Changing an antibody Fv against a J domain-containing protein

The target was a J domain-containing protein from a Gammaproteobacteria bacterium: MMNLTQCYKILDIKGNEDLSKIKRAFIKVALKHHPDKTSNDLDSNQRFIEAREAYDNIMKFKKLTG

The starting Fv, with its heavy chain (HC) and light chain (LC) each numbered sequentially: VH: QVQLVQSGAEVKKPGASVKVSCKASGYTSTDAYTHWVRQAPGQGLEWMGWINFKSGKTNYAQKFQGRVTMTRDTSISTAYMELSRLRSDDTAVYYCARAFGFTGDFLKGIPMYWGQGTLVTVSS VL: DIQMTQSPSSLSASVGDRVTITCRASQSIDSDLNWYQQKPGKAPKLLIYAADDPYSGVPSRFSGSGSGTDFTLTISSLQPEDFATYYCQQFESEPITFGQGTKVEIK

Co-folded model of the target and the binder:
């Protein structure tokens, strides 16, 4: 399970961004690495999965503390 | 890269139905949304609805509610749109367009792969 | 429903010109706006997603900006292949809606 610092690094954000900026950061990573785009490249698939998890974890944290 | 290939042009009489297919080729995940968008001759783009390829859940624009049915067959990576009780103003090119799915659903609004379009002509 | 209004409906410009197309939403859509290019007889192509992010393979002369209700697509130096109709599309809420389009013609 990734900690929040790791999640921020994966999305290339600092952690103090508003929800809209976090959403856009995830969209950018997802569109770069989604399996449909990369023809299922294994390294890109892992990056996509990590980005989804990072986003989900950040949003859970923000929802609880928000 | 994903490519979407649609079924061929159709000519229909008023009152009939048409069913357009949209087959995804290349590597395709099941967690995706297929949108249907039509364009009448010389007109802009009109959203008809989407189907979630994984769940089969649909959402139709109110204008088409009751006349449109969207389905999919995951075993052949194909989505379908059926429009019934056709009228002459249903003459249009019908596009399928695919957006990525995931938990949270906000990528569903970014259709980035488009089929070549299917001309449906409705005339007496 | 969120209405999207584009301006202008059409324009003529010369190769090398800077072209600006605007899109106004009837209510705030944050940055949930895409831009498409459509050439005659072809399907739309995604150019810009989420207001200002260029899609893969899109030439650098295309850029997007804006948030809330007012959005802009800019072509910094118009090329002959940019003759097309451009559409904005919001995805803040369903139904998904498109602007009426802006036809760009080369003088």
């Amino acid at each position: 399970m990734m900690n929040l610092t790791q999640c921020y690094k994966i999305l290339d954000i600092k952690g103090n961004e508003d929800l809209s900026k976090i959403k856009r950061a995830f969209i950018k990573v997802a569109l770069k690495h989604h399996p449909d785009k990369t023809s299922n490249d294994l390294d890109s698939n892992q990056r996509f999965i990590e980005a989804r998890e990072a986003y989900d974890n950040i949003m859970k944290f923000k929802k609880l503390t928000g | 890269q994903v490519q979407l290939v649609q079924s061929g042009a159709e000519v229909k009489k008023p009152g009939a139905s048409v069913k357009v297919s949209c087959k995804a080729s290349g590597y395709t995940s099941t967690d995706a949304y297929t949108h249907w968008v039509r364009q009448a001759p010389g007109q802009g783009l009109e959203w008809m609805g989407w189907i979630n390829f994984k769940s089969g859940k649909t959402n139709y624009a109110q204008k088409f509610q009751g006349r449109v049915t969207m389905t999919r067959d995951t075993s052949i990576s194909t989505a379908y749109m059926e429009l019934s009780r056709l009228r002459s103003d249903d003459t249009a090119v019908y596009y399928c367009a695919r957006a990525f799915g995931f938990t949270g659903d906000f990528l569903k609004g970014i259709p980035m792969y488009w089929g070549q379009g299917t001309l449906v002509t409705v005339s007496s | 429903d969120i209405q999207m209004t584009q301006s202008p409906s059409s324009l003529s410009a010369s190769v090398g010109d800077r072209v600006t197309i605007t899109c106004r939403a009837s209510q705030s859509i944050d940055s949930d706006l895409n831009w498409y290019q459509q050439k005659p007889g072809k399907a739309p192509k995604l150019l810009i997603y989420a207001a200002d992010d260029p899609y893969s393979g899109v030439p650098s002369r295309f850029s997007g900006s804006g948030s809330g209700t007012d959005f802009t697509l800019t072509i910094s130096s118009l090329q002959p292949e940019d003759f097309a109709t451009y559409y904005c599309q919001q995805f803040e809420s369903e139904p998904i809606t498109f602007g009426q389009g802006t036809k760009v013609e080369i003088k």

All structures here were computer models, and the binding outcomes were predicted from them rather than measured.

1. The first round tried HC Phe102→Met, and predicted affinity stayed about the same. In CDR-H3, the phenylalanine had rested against target Arg52, whereas the flexible methionine reached target Phe48. One packing contact seemed to replace another of similar worth, and the starting design remained the baseline.

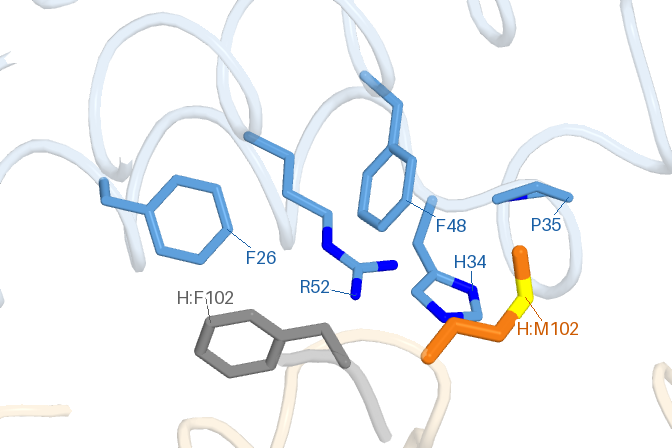
HC Phe102→Met, with the old side chain in gray, the new one in orange, and target Phe26, His34, Pro35, Phe48 and Arg52 in blue. Throughout, dashed lines are the polar contacts of just the one model drawn; the text counts only contacts that most of the models share.

2. LC Asp52→Ser gave higher predicted affinity. The CDR-L2 aspartate had formed a salt bridge with target Arg24, which the serine only grazed. An exposed salt bridge can be worth little once the cost of shedding water is paid, but the contacts did not explain the gain. Ser52 was carried forward.

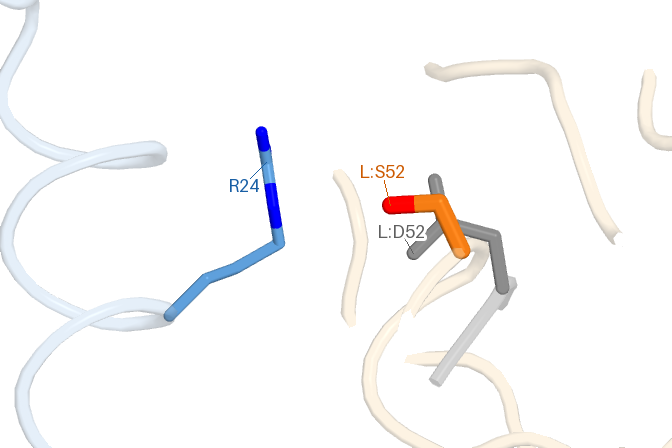
LC Asp52→Ser beside target Arg24.

3. With HC Phe100→Leu/HC Met112→Glu, both in CDR-H3, predicted affinity was essentially unchanged. Leucine kept the ring's contacts with target Leu31 and His34 but lost Asp36 and Lys37. Glutamate still lay against target Leu31 and added a salt bridge to Lys37. Elsewhere, LC Asp53 paired with target Arg24, and HC Gln1 lost a backbone hydrogen bond to target Ser39. Gains and losses may have cancelled, and neither change was kept.

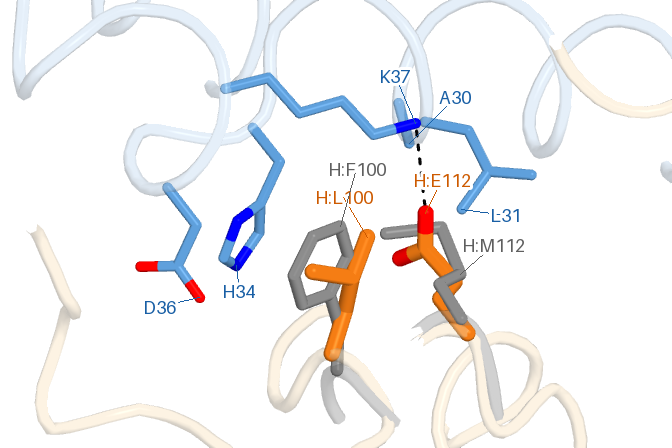
HC Phe100→Leu/HC Met112→Glu with target Ala30, Leu31, His34, Asp36 and Lys37.

4. HC Gly104→Tyr/LC Tyr55→Glu raised predicted affinity. The CDR-H3 glycine had made no lasting contact. Tyrosine settled against target Phe26, Arg52, Tyr55 and Asp56, hydrogen bonding to Asp56 and the Arg52 backbone, a good use of a ring with a polar tip. In CDR-L2, glutamate turned a faint contact with target Lys37 into a salt bridge. Either change could have driven the gain, which came although HC Leu107 left target Ile27. Both entered the baseline.

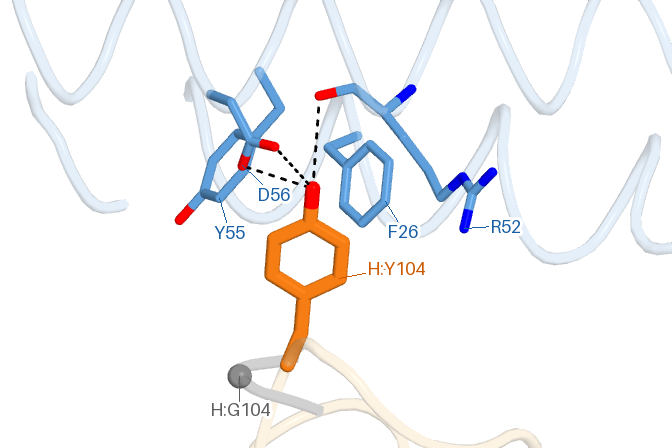
HC Gly104→Tyr among target Phe26, Arg52, Tyr55 and Asp56.

5. After HC Phe100→Arg/HC Tyr104→Gly, predicted affinity was far lower. Arginine kept target His34 but exchanged Leu31 and Asp36 for Pro35 and Phe48, while glycine gave up all of the tyrosine's packing and hydrogen bonds. Emptying that site was a likely cause, though a charge placed near nonpolar residues may also have hurt. The pair was discarded.

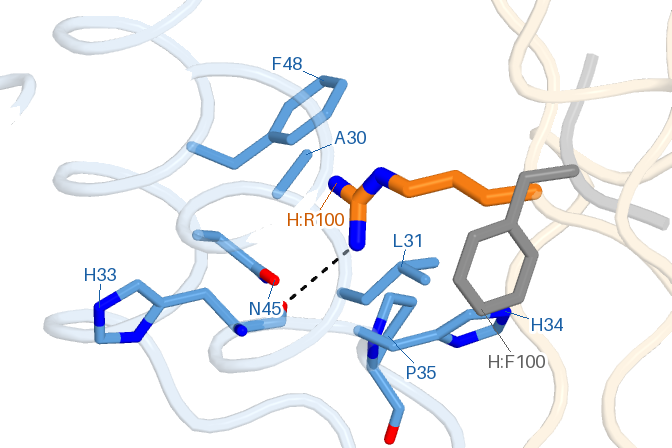
HC Phe100→Arg with nearby target residues, including Leu31, His34, Pro35 and Phe48.

6. HC Ala99→Gly lowered predicted affinity. Neither residue at this CDR-H3 position made a steady contact, so the effect was presumably indirect, perhaps through a loop loosened by glycine. HC Tyr27 came away from target Pro35 and Ser39, and HC Gln1 lost its backbone hydrogen bond to Ser39, although HC Leu107 regained target Ile27. The alanine stayed.

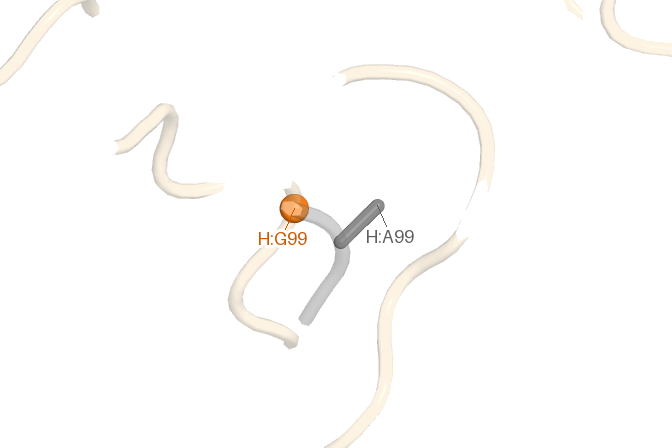
HC Ala99→Gly, with no target residue near enough to be drawn.

7. For HC Ser29→Arg/LC Ala50→Gly, predicted affinity came out lower than the baseline's. The CDR-H1 serine had hydrogen bonded to target Asp36 through both backbone and side chain. Arginine leaned against Pro35 instead, forming no salt bridge with that aspartate. In CDR-L2, glycine lost the alanine's backbone hydrogen bond to target Arg24. Either loss could have mattered, and both changes were dropped.

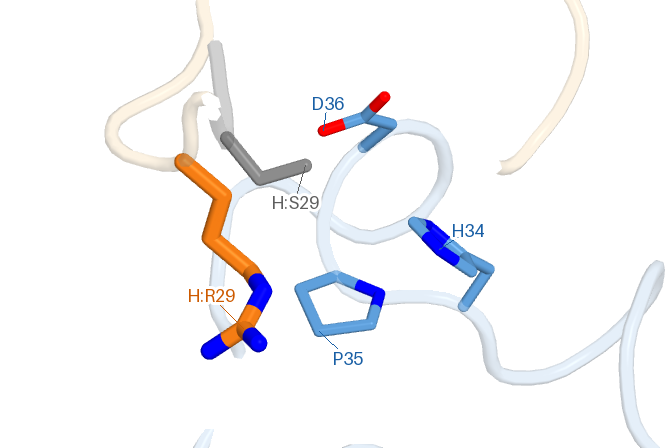
HC Ser29→Arg near target His34, Pro35 and Asp36.

8. HC Phe102→Asp/LC Ser31→Tyr came out higher in predicted affinity. In CDR-L1, serine had touched only target Arg24, while tyrosine spread along the helix over Ser20, Lys21 and Arg24. The aspartate gave up target Arg52 and just brushed Phe26. HC Leu107 gained target Ile27 and Ala30, and HC Phe100 gained Lys37, but HC Arg98 lost its salt bridge to Asp36. Broader packing plausibly explained the gain, though neither change was tested alone. Both were carried forward.

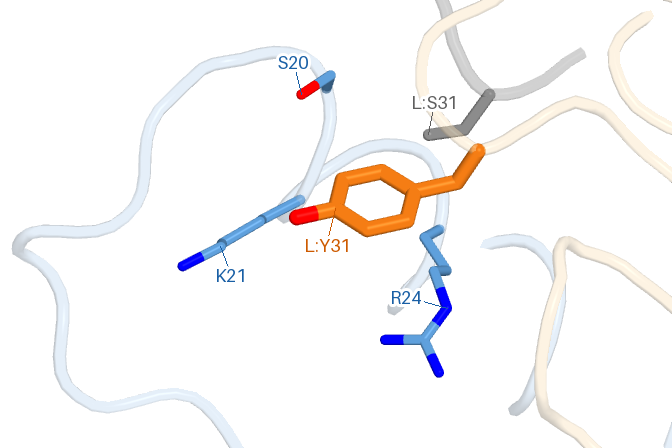
LC Ser31→Tyr alongside target Ser20, Lys21 and Arg24.

9. HC Phe100→Leu/LC Phe91→Asn left predicted affinity about level. Leucine held target His34, Asp36 and Lys37 but not Leu31, and the CDR-L3 asparagine lost the ring's contact with target Ile27. A new hydrogen bond from LC Asp30 to target Ser20 may have compensated, or neither ring was contributing much. The baseline stood.

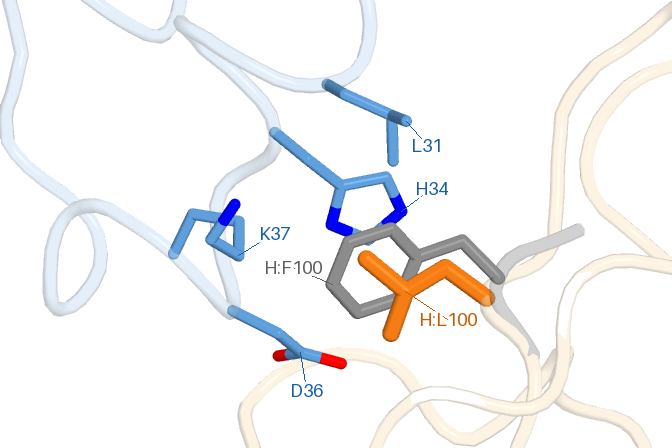
HC Phe100→Leu with target Leu31, His34, Asp36 and Lys37.

10. LC Ser52→Asp, the reverse of round 2, made no clear difference to predicted affinity. The serine by now hydrogen bonded to target Arg24. Aspartate made a salt bridge there instead, but neighboring LC Asp53 lost its own, suggesting that the acids competed for the arginine. Serine was retained, though its earlier advantage apparently depended on the surrounding sequence.

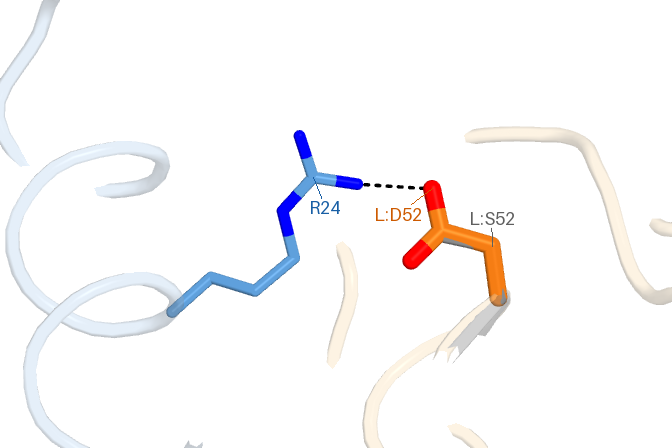
LC Ser52→Asp next to target Arg24.

11. With HC Phe100→Ala/HC Met112→Val, predicted affinity held roughly steady. Alanine kept only target His34, and valine hardly reached Leu31, where methionine had covered Leu31 and Lys37. Meanwhile HC Arg98 recovered its salt bridge to target Asp36, and HC Gln1 and LC Asp30 hydrogen bonded to target Ser39 and Ser20, respectively. These polar contacts may have offset the lost packing. Neither change was adopted.

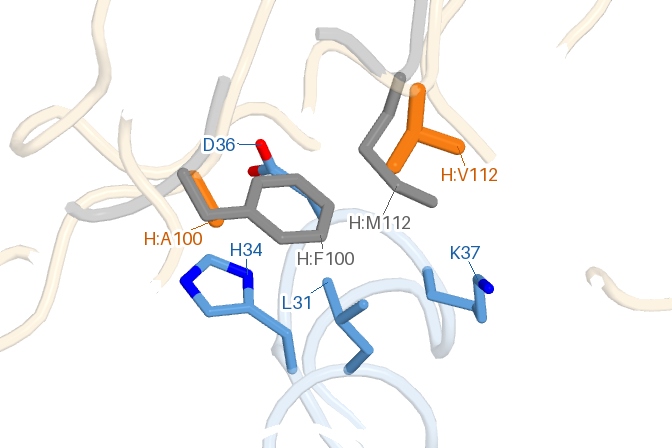
HC Phe100→Ala/HC Met112→Val with target Leu31, His34, Asp36 and Lys37.

12. HC Tyr27→Phe/LC Tyr31→Arg brought predicted affinity down. Without its hydroxyl, the CDR-H1 ring kept target Asp36 but lost Pro35 and Asn40. The arginine lost target Ser20 and Lys21 and put a positive charge close to Arg24. HC Tyr104 also slipped off target Phe26 and Arg52. Charge repulsion was a reasonable suspect, but it could not be separated from the lost packing. Both tyrosines stayed.

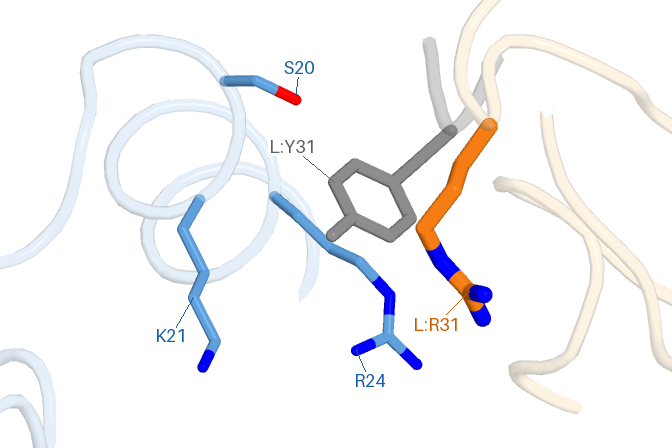
LC Tyr31→Arg near target Ser20, Lys21 and Arg24.

13. HC Met112→Val, this time alone, produced much the same predicted affinity. The shorter, branched valine only skimmed target Leu31 and Lys37, against which methionine had packed. No compensating contact appeared, so that packing probably contributed little. The baseline kept methionine.

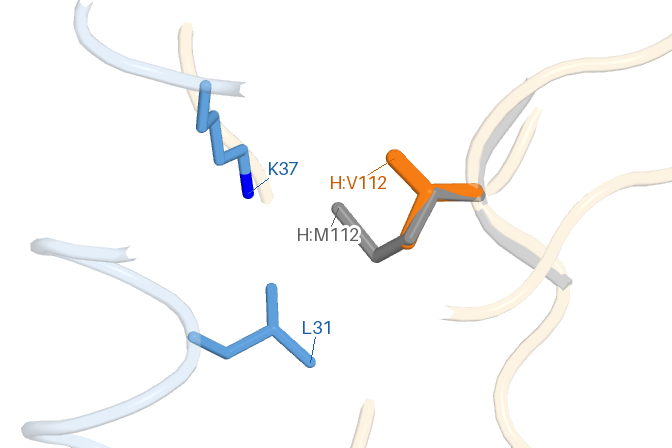
HC Met112→Val beside target Leu31 and Lys37.

14. After LC Asp53→Glu, predicted affinity was comparable to the baseline's. The CDR-L2 aspartate had formed salt bridges with target Arg24 and Lys28. The longer glutamate engaged only Lys28, and LC Ala50 lost its backbone hydrogen bond to Arg24. An acid paired with Lys28 may have been sufficient here. The change was not kept.

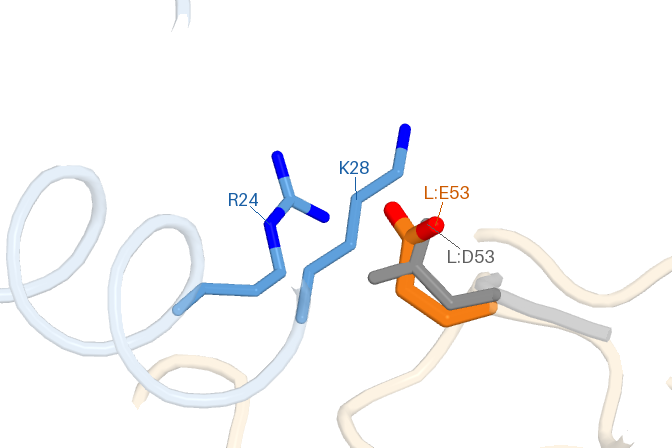
LC Asp53→Glu with target Arg24 and Lys28.

15. HC Arg98→Lys/LC Tyr31→Leu did not appreciably shift predicted affinity. At the base of CDR-H3, lysine made a salt bridge to target Asp36, where the baseline arginine had no stable contact, while LC Asp53 lost its bridge to target Arg24. Leucine covered target Ser20, Lys21 and Arg24 as tyrosine had, suggesting that uncharged bulk mattered more there than aromaticity. The baseline was unchanged.

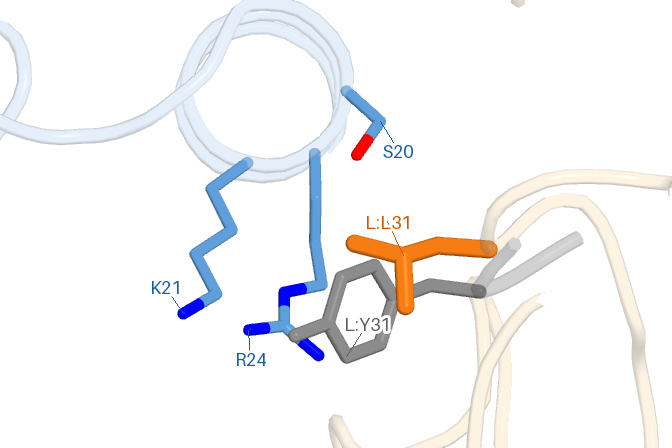
LC Tyr31→Leu alongside target Ser20, Lys21 and Arg24.

16. LC Phe91→Leu roughly matched the baseline in predicted affinity. Leucine lost the ring's contact with target Ile27. HC Ile110 left target Leu31 and LC Tyr31 left Lys21, while LC Asp30 traded packing against Ser20 for a hydrogen bond. Together with round 9, this suggested that the CDR-L3 ring was dispensable, though the change was not carried forward.

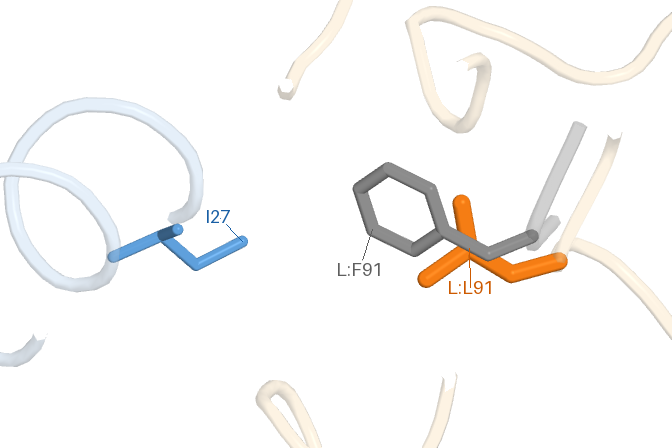
LC Phe91→Leu near target Ile27.

The best design overall came from round 8. It carried HC Phe102→Asp/HC Gly104→Tyr/LC Ser31→Tyr/LC Asp52→Ser/LC Tyr55→Glu, and its predicted affinity was far higher than that of the starting Fv, with moderate confidence in the modeled interface.

Its sequence was: VH: QVQLVQSGAEVKKPGASVKVSCKASGYTSTDAYTHWVRQAPGQGLEWMGWINFKSGKTNYAQKFQGRVTMTRDTSISTAYMELSRLRSDDTAVYYCARAFGDTYDFLKGIPMYWGQGTLVTVSS VL: DIQMTQSPSSLSASVGDRVTITCRASQSIDYDLNWYQQKPGKAPKLLIYAASDPESGVPSRFSGSGSGTDFTLTISSLQPEDFATYYCQQFESEPITFGQGTKVEIK

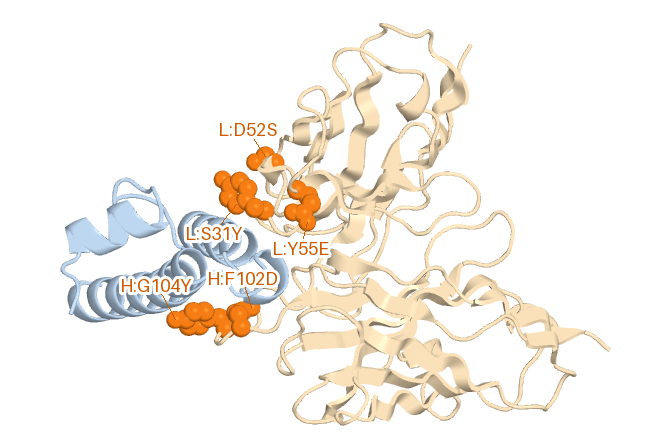
The whole final complex, with the target in pale blue, the binder in pale orange, and side chains that differ from the start as orange spheres.

Against this target, the predictions favored a CDR-H3 that laid aromatic and aliphatic side chains across the helices. HC Tyr104 combined packing against target Phe26, Arg52 and Tyr55 with a hydrogen bond to Asp56. Its arrival accompanied a gain and its removal the largest drop, each time alongside another change. HC Phe106, Leu107 and Ile110, with framework LC Tyr49, covered the patch around target Ile27 and Leu31, though none of them was varied.

Around that core, the predictions favored acids facing the target's basic residues: LC Asp32 at Lys23, aspartate or glutamate at LC 53 for Lys28, and LC Glu55 at Lys37. They also favored a bulky uncharged residue, tyrosine or leucine, at LC 31, while serine at LC 52 did at least as well as another acid. HC Tyr27 and Ser29 supplied packing and hydrogen bonds around target Asp36. HC 100, 102 and 112 and LC 91 accepted smaller or more flexible side chains, so a modeled contact did not always mean an important one.

The predictions argued against glycine at HC 99, even though that position made no steady contact. With less certainty, because the changes came in pairs, they also disfavored glycine at HC 104 or LC 50, loss of the HC Tyr27 hydroxyl, and arginine at HC 29, HC 100 or LC 31, facing a surface already rich in positive charge.